# Designing a minibinder for a DUF1330 domain-containing protein

Target sequence: MSAYLIVDLDIHDMKSIEDYRSKALPLVAKAGGKLIAIDESPLELEGWIATNMLIIEFPDKDAIRQLFASPEYAPLAAQRQAAAASRIIAINGV

Starting binder sequence: SEEAEKEAKKDVKFFKEFTFDLYGKLKDFAEKSDDVEALQDLGDEIMKAVKALAAKLKKKHKNNSRIRRKLALHTENRVKAVKKFLKANQ

Modelled complex:
């Protein structure tokens, strides 16, 4: 079953995040990732303080683990972490 | 109300754009100068300015706890980002 990467970025360096995204997109696609939601102003119904939200669908959690562990992604992760406060989890689909 | 929520969204957007600009100035200074003390002073002034704007906007939106909490989160994250940048450039 699919897995879903849920990303919330509180961005303080937008130019760097834009550069990060252009470089990370091919790696996400190669790992089988598909952007299915993006929302810069989520509707906060209960309990969440949300900023810039993304949901990316992957084939499974192992695809996500392999992407995050890859040497190609490591410098991009560092760039993202320097440009945004990141809260990221992965959950299974049904 | 719808008008109050619209104004709150506008103010949060303004806050974020203000802080993009300030962080950019911090990076630009670090690229052009080796003066660690001056870089520290600029970072301290930026953190102070971010906190001051947040306090002003929290007061303006005193009846909207959700917006006050969002401004607090953004402020905390900005202050942490500046401190991390300063440490990396010692």
């Amino acid at each position: 079953m699919s897995a879903y990467l849920i990303v919330d970025l509180d961005i303080h360096d937008m130019k760097s995040i834009e550069d990060y995204r252009s470089k990370a997109l091919p790696l996400v696609a190669k790992a089988g990732g598909k952007l299915i939601a993006i929302d810069e102003s989520p509707l906060e119904l209960e309990g969440w303080i949300a900023t810039n939200m993304l949901i990316i669908e992957f084939p499974d959690k192992d695809a996500i683990r392999q992407l995050f562990a890859s040497p190609e992604y490591a410098p991009l992760a560092a760039q993202r972490q320097a440009a945004a406060a990141s809260r990221i989890i992965a959950i299974n689909g049904v | 109300s719808e008008e109050a929520e619209k104004e709150a969204k506008k103010d949060v957007k303004f806050f974020k754009e203000f802080t993009f600009d300030l962080y950019g100035k911090l990076k630009d200074f670090a690229e052009k100068s080796d003066d660690v003390e001056a870089l520290q002073d600029l970072g301290d002034e930026i953190m102070k300015a971010v906190k001051a704007l947040a306090a002003k906007l929290k007061k303006k939106h005193k009846n909207n706890s959700r917006i006050r909490r969002k401004l607090a989160l953004h402020t905390e994250n900005r202050v942490k980002a500046v401190k991390k940048f300063l440490k990396a450039n010692q």

All structures and binding effects described here are computed predictions, not measurements.

## 1. T19Q, N77S, R78Q and A81L

Q: The template, meaning the best design so far, is initially the starting binder. Its T19 grazes target H12, A81 rests against H12, and N77 hydrogen-bonds to target D10 and touches A85. R78 meets H12, forms a salt bridge with D10 and hydrogen-bonds to the target's I11 backbone. With all four replaced, would predicted binding be poorer?

A: Yes, so the template stays. S77 still bonds to D10 and L81 extends to target A83 through A85, but Q78 keeps only H12, and binder F20 loses target M14. No single replacement can be blamed.

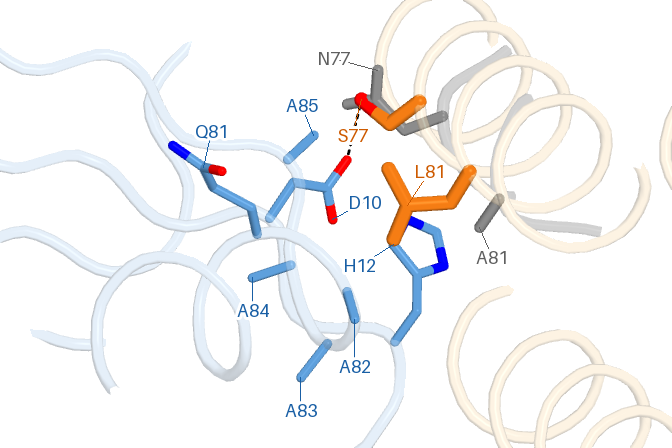
A81L and N77S near target D10, H12 and A83 through A85, with old side chains gray, new ones orange and target residues blue. These views use one predicted model apiece and draw its polar contacts as dashes; some don't hold up in repeat predictions, and the text doesn't count them.

## 2. F20Y

Q: F20, in binder helix 1, lies against target I11, H12 and M14. Should tyrosine raise or lower binding?

A: Most likely raise it, and this variant becomes the template. Y20 touches the same residues, so contacts do not explain the gain. Its hydroxyl may suit a partly exposed site.

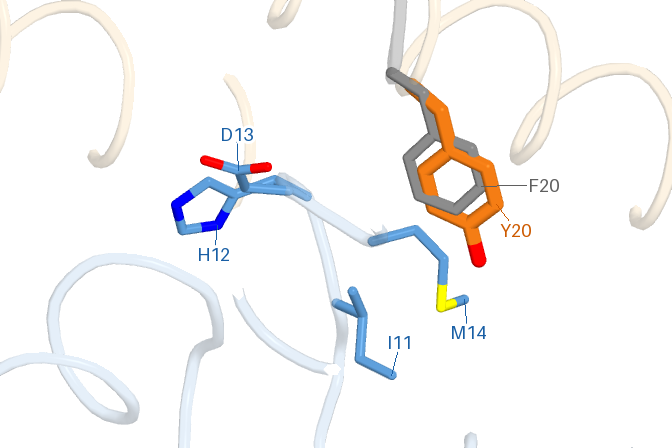
F20Y with target I11 through M14.

## 3. R66M, K70M, H74Y and A81G

Q: In binder helix 3, R66 touches target E44, while K70 pairs with E44 and bonds to the A50 backbone. H74 bonds to target D10 and touches T51, and A81 meets H12. Would these replacements improve the binder?

A: Probably not; predicted binding is far worse. No reliable complex emerges. Lost polar contacts and a helix-loosening glycine could both contribute.

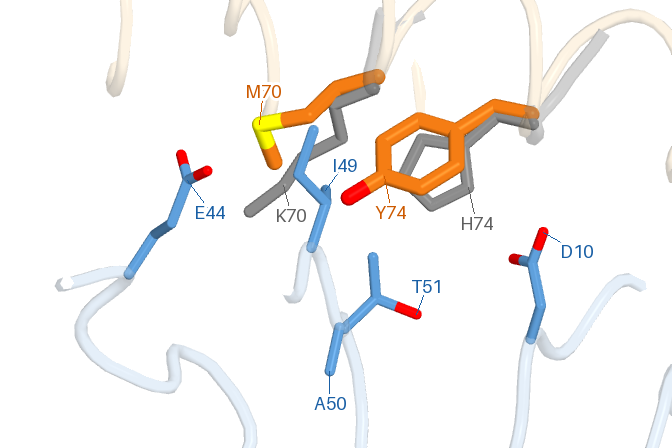
H74Y and K70M with target D10, E44 and I49 through T51.

## 4. R78F

Q: Binder R78, in helix 3, contacts target D10, I11 and H12. Suppose phenylalanine takes its place. Would predicted binding suffer?

A: No, it improves, and F78 joins the template. Only the H12 contact remains, while binder K16 gains a bond to the target's E40 backbone. A ring against histidine may be worth more than an exposed salt bridge.

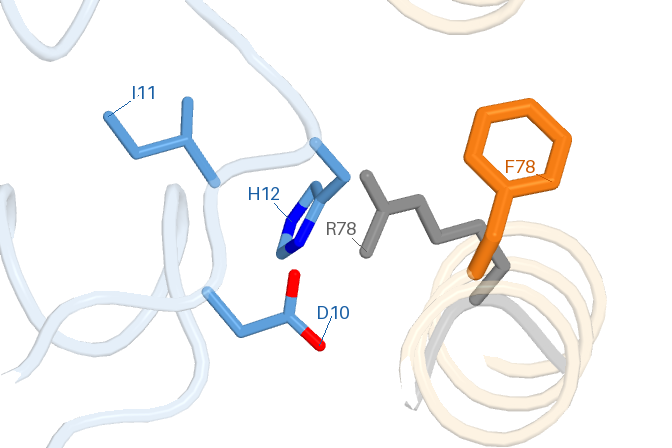
R78F with target D10, I11 and H12.

## 5. Y23L

Q: Y23, in binder helix 1, rests on target loop residues H12 and D13. Is leucine expected to raise or lower binding?

A: Lower it sharply. The model finds no dependable placement for the binder, perhaps because leucine cannot supply the ring's broad, flat surface.

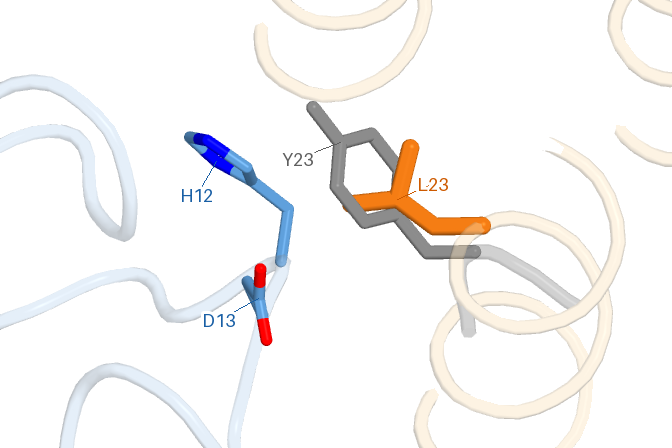
Y23L with target H12 and D13.

## 6. I67V

Q: I67, in binder helix 3, has no lasting target contact. Would valine make the binder better?

A: Probably not; predicted binding looks unchanged, and I67 stays. V67 also remains clear of the target, so one methyl group seems to matter little.

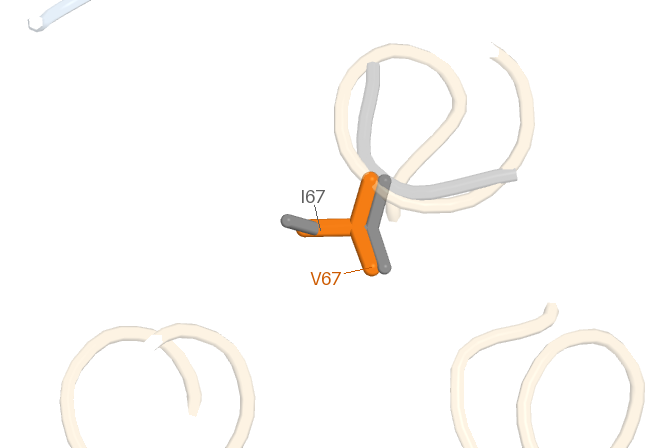
I67V, with no target residue close enough to show.

## 7. D21S, K32E, E45L and E76R

Q: These binder positions span all three helices, and none steadily touches the target. Would replacing them together weaken predicted binding?

A: No, it strengthens, and all four enter the template. They stay off the interface, although binder K70 gains a bond to the target's P42 backbone and R66 loses its packing on E44. Reduced negative charge may suit this acidic site, but individual contributions are unknown.

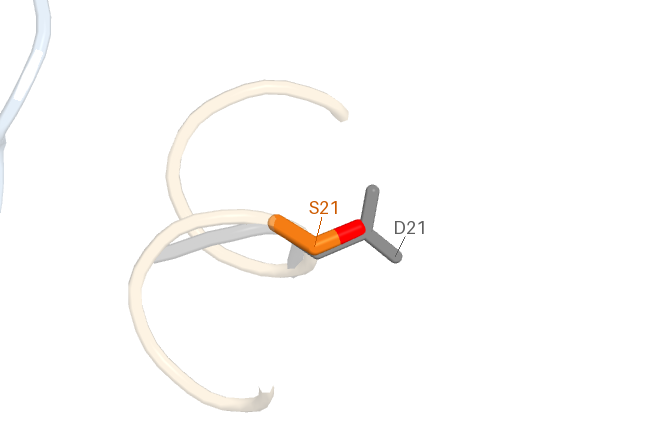
D21S, with no target residue close enough to show.

## 8. R69F

Q: R69, in binder helix 3, lies against target loop residue I49. Which way should phenylalanine move binding?

A: Far down, according to the prediction. F69 still touches I49, but binder L73 no longer does, and K16 and K70 lose bonds to the target backbone at T51 and P42, respectively. The rigid ring may unsettle its neighbours.

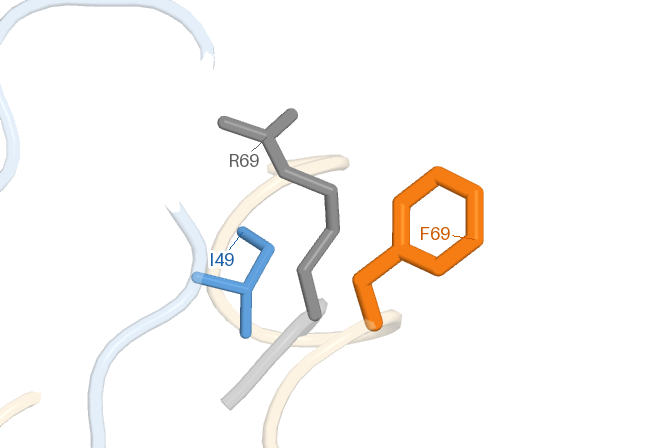
R69F with target I49.

## 9. F78Y

Q: Binder F78 sits against target H12. Would tyrosine be an improvement?

A: Probably not; modelled binding is about equal, and F78 stays. Y78 keeps the H12 contact, suggesting that the ring matters and the hydroxyl adds little.

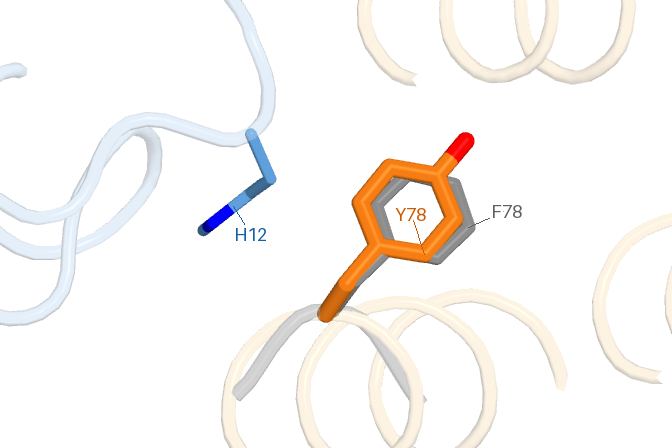
F78Y with target H12.

## 10. N77A

Q: N77, in binder helix 3, hydrogen-bonds to target D10 and touches A85, both on strands. Would alanine leave a poorer binder?

A: Yes, in the prediction. A77 still touches D10 but loses the bond and the A85 contact, which probably accounts for the decline.

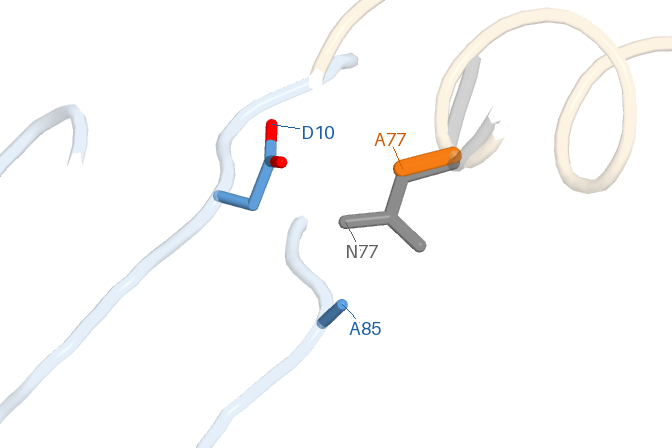
N77A with target D10 and A85.

## 11. Y20K

Q: Binder Y20 now rests on target I11 and M14. Is lysine expected to raise or lower binding?

A: Lower it greatly. The binder docks differently, and K20 has no lasting target contact. A flexible, charged chain seems ill suited to these hydrophobic partners.

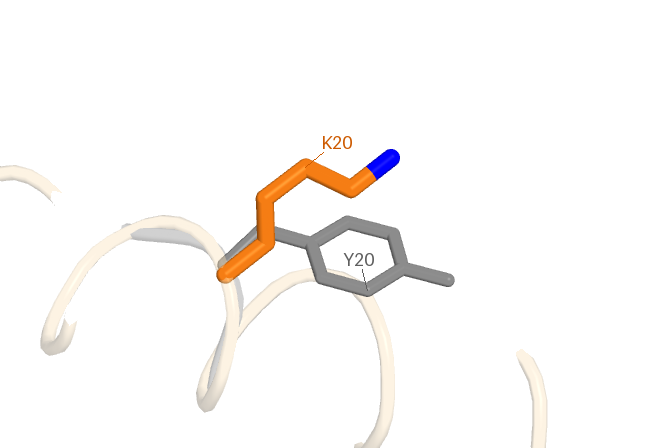
Y20K with the template overlaid and no target residue close enough to show.

## 12. Y23S

Q: Binder Y23 covers target H12 and D13. Would serine make the binder better?

A: Probably not; predicted binding is much worse. S23 bonds to the H12 backbone and touches D13, while binder K16 switches bonding partners and K70 loses target P42. As with leucine, the missing ring is the likely cost.

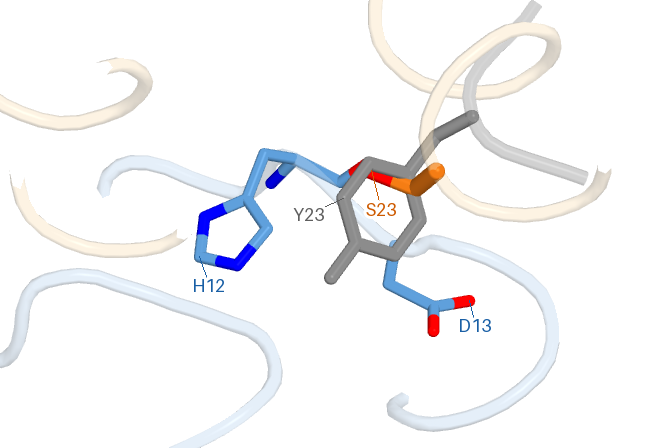
Y23S with target H12 and D13.

## 13. Y20I

Q: Suppose isoleucine replaces binder Y20 against target I11 and M14. Would predicted binding be poorer?

A: Yes. I20 touches H12 and M14 but misses I11, and binder K16 and K70 lose bonds to the target backbone. Hydrophobicity apparently is not enough without a ring's reach.

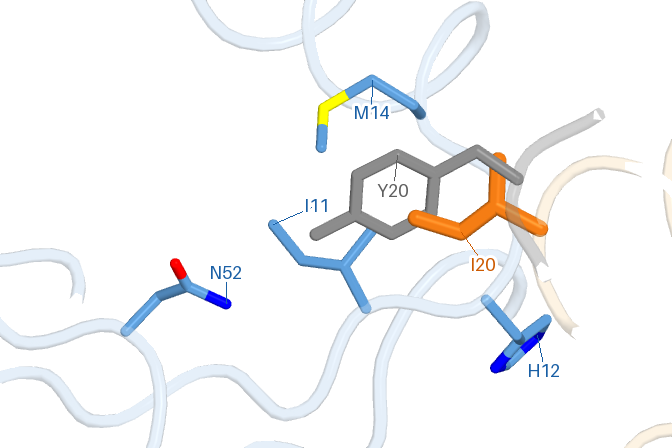
Y20I with target I11, H12, M14 and N52.

## 14. L73T

Q: L73, in binder helix 3, leans on target I49. Should threonine raise or lower binding?

A: Most likely lower it. T73 keeps the contact, but a shorter, more polar side chain probably covers isoleucine less well.

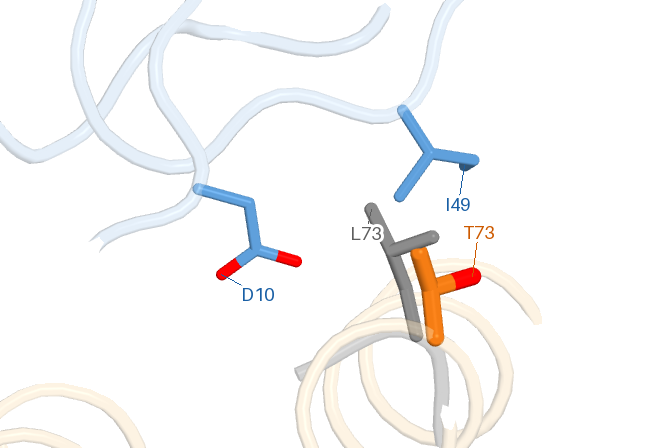
L73T with target D10 and I49.

## 15. I67V

Q: Binder I67 still has no regular target partner. Would valine help the current template?

A: Probably not; predicted binding is again similar, and I67 stays. V67 remains off the interface, and new contacts from binder R66 to target E44 and K70 to I49 bring no clear benefit.

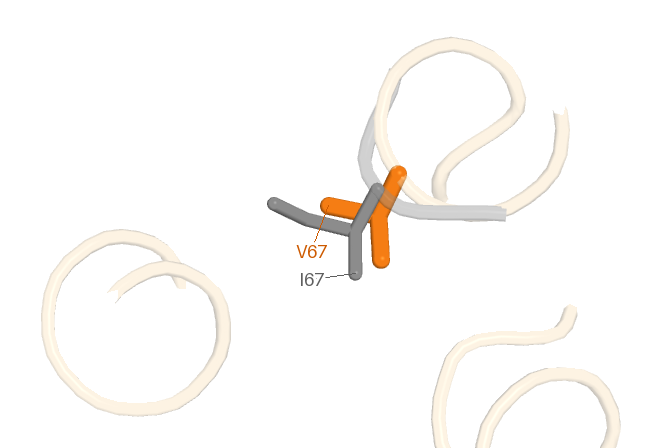
I67V in the current template, with no target residue close enough to show.

## 16. K58A

Q: K58, in binder helix 2, makes no steady target contact. Would alanine weaken predicted binding?

A: No, it is about as good as before, and K58 stays. A58 is also away from the target, which probably explains the tolerance.

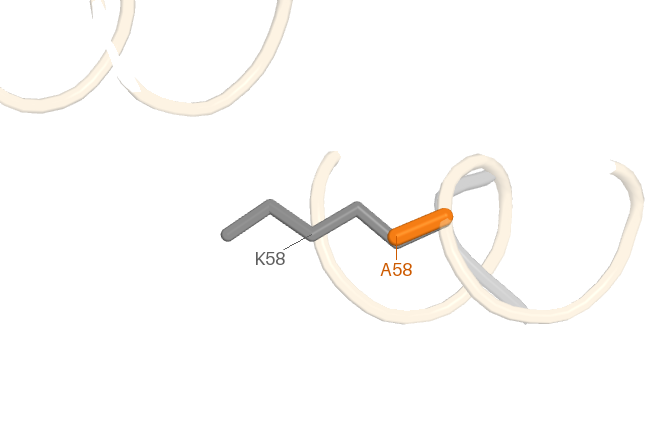
K58A, with no target residue close enough to show.

## 17. K13D, K70M, L73H and N77K

Q: Binder K13 brushes target E40, and K70 bonds to the P42 and A50 backbones and touches T51. Binder L73 meets target I49, while N77 contacts D10 and A85. Which way should these replacements move binding?

A: Steeply down, the model predicts. The binder sits differently, and none of the new residues holds a target contact. Several anchors vanish together, so their effects cannot be separated.

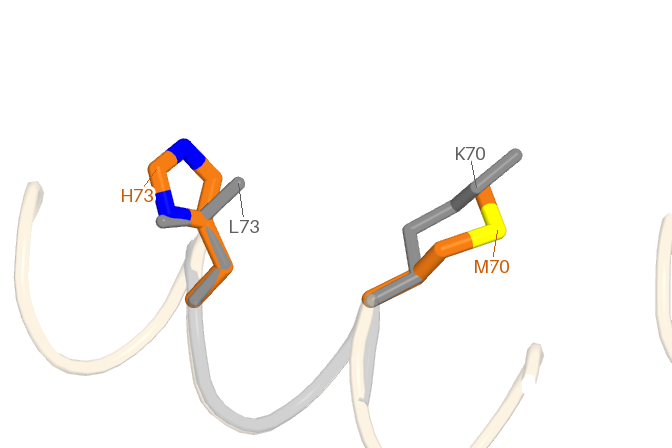
K70M and L73H with the template overlaid and no target residue close enough to show.

## 18. R69V

Q: Binder R69 lies along target I49. Would valine improve the binder?

A: Probably not; predicted binding is far worse. V69 touches I49, but binder L73 loses that contact and K70 loses target P42, as with phenylalanine. Arginine's long, flexible chain or its charge may help seat helix 3.

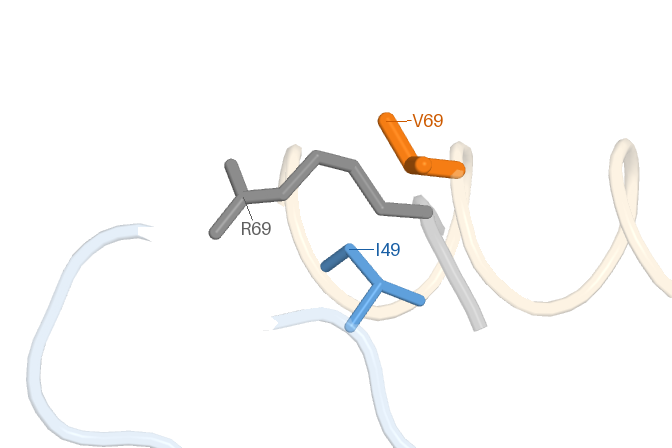
R69V with target I49.

## 19. T19R

Q: T19, in binder helix 1, only grazes target H12. Would arginine make a poorer binder?

A: Yes, a much poorer one in the prediction. R19 forms a salt bridge with target D10, but binder R69 loses I49, and K16 and K70 lose backbone bonds to T51 and P42. The long side chain may crowd the interface.

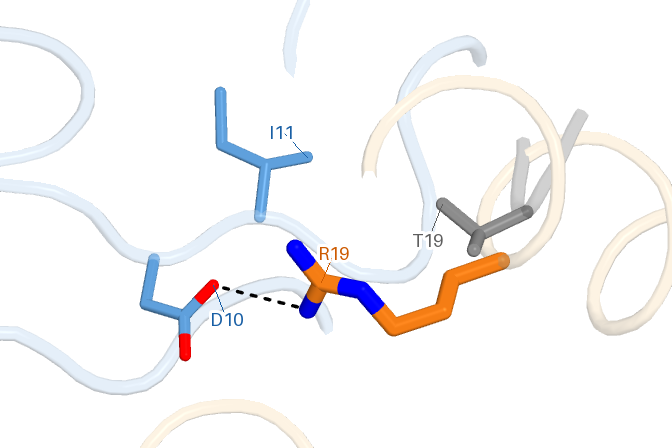
T19R with target D10 and I11.

## The best design and what this target wants

Variant 7 is best overall, with far better predicted binding than the start. It carries F20Y, R78F and the group D21S, K32E, E45L and E76R.

Final binder sequence: SEEAEKEAKKDVKFFKEFTYSLYGKLKDFAEESDDVEALQDLGDLIMKAVKALAAKLKKKHKNNSRIRRKLALHTRNFVKAVKKFLKANQ

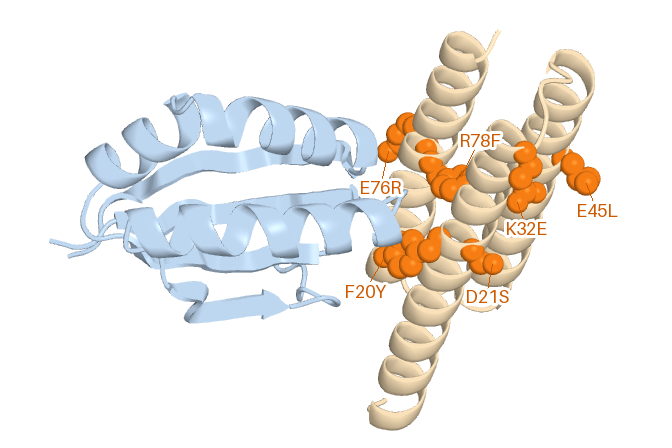
The final complex, with the target pale blue, the binder pale orange and changed side chains as orange spheres.

The predictions favor aromatic binder residues around target I11 through M14: tyrosine at 20 and 23, and phenylalanine or tyrosine at 78. They also favor R69 and L73 against target I49, and hydrogen-bonding N77 at target D10.

The modelled interface further uses binder H74 at target D10, K27 paired with D13, and A81 against H12. Binder K16, R66 and K70 bond to the target backbone between E40 and T51. None of these is tested alone, so their side-chain needs are less certain.

The predictions argue against removing the rings at binder positions 20 and 23, putting phenylalanine or valine at 69, shrinking 73 or 77, or placing arginine at 19. Positions 58 and 67 tolerate the replacements tried. A new salt bridge or hydrogen bond appears to offer little when the surrounding contacts pay for it.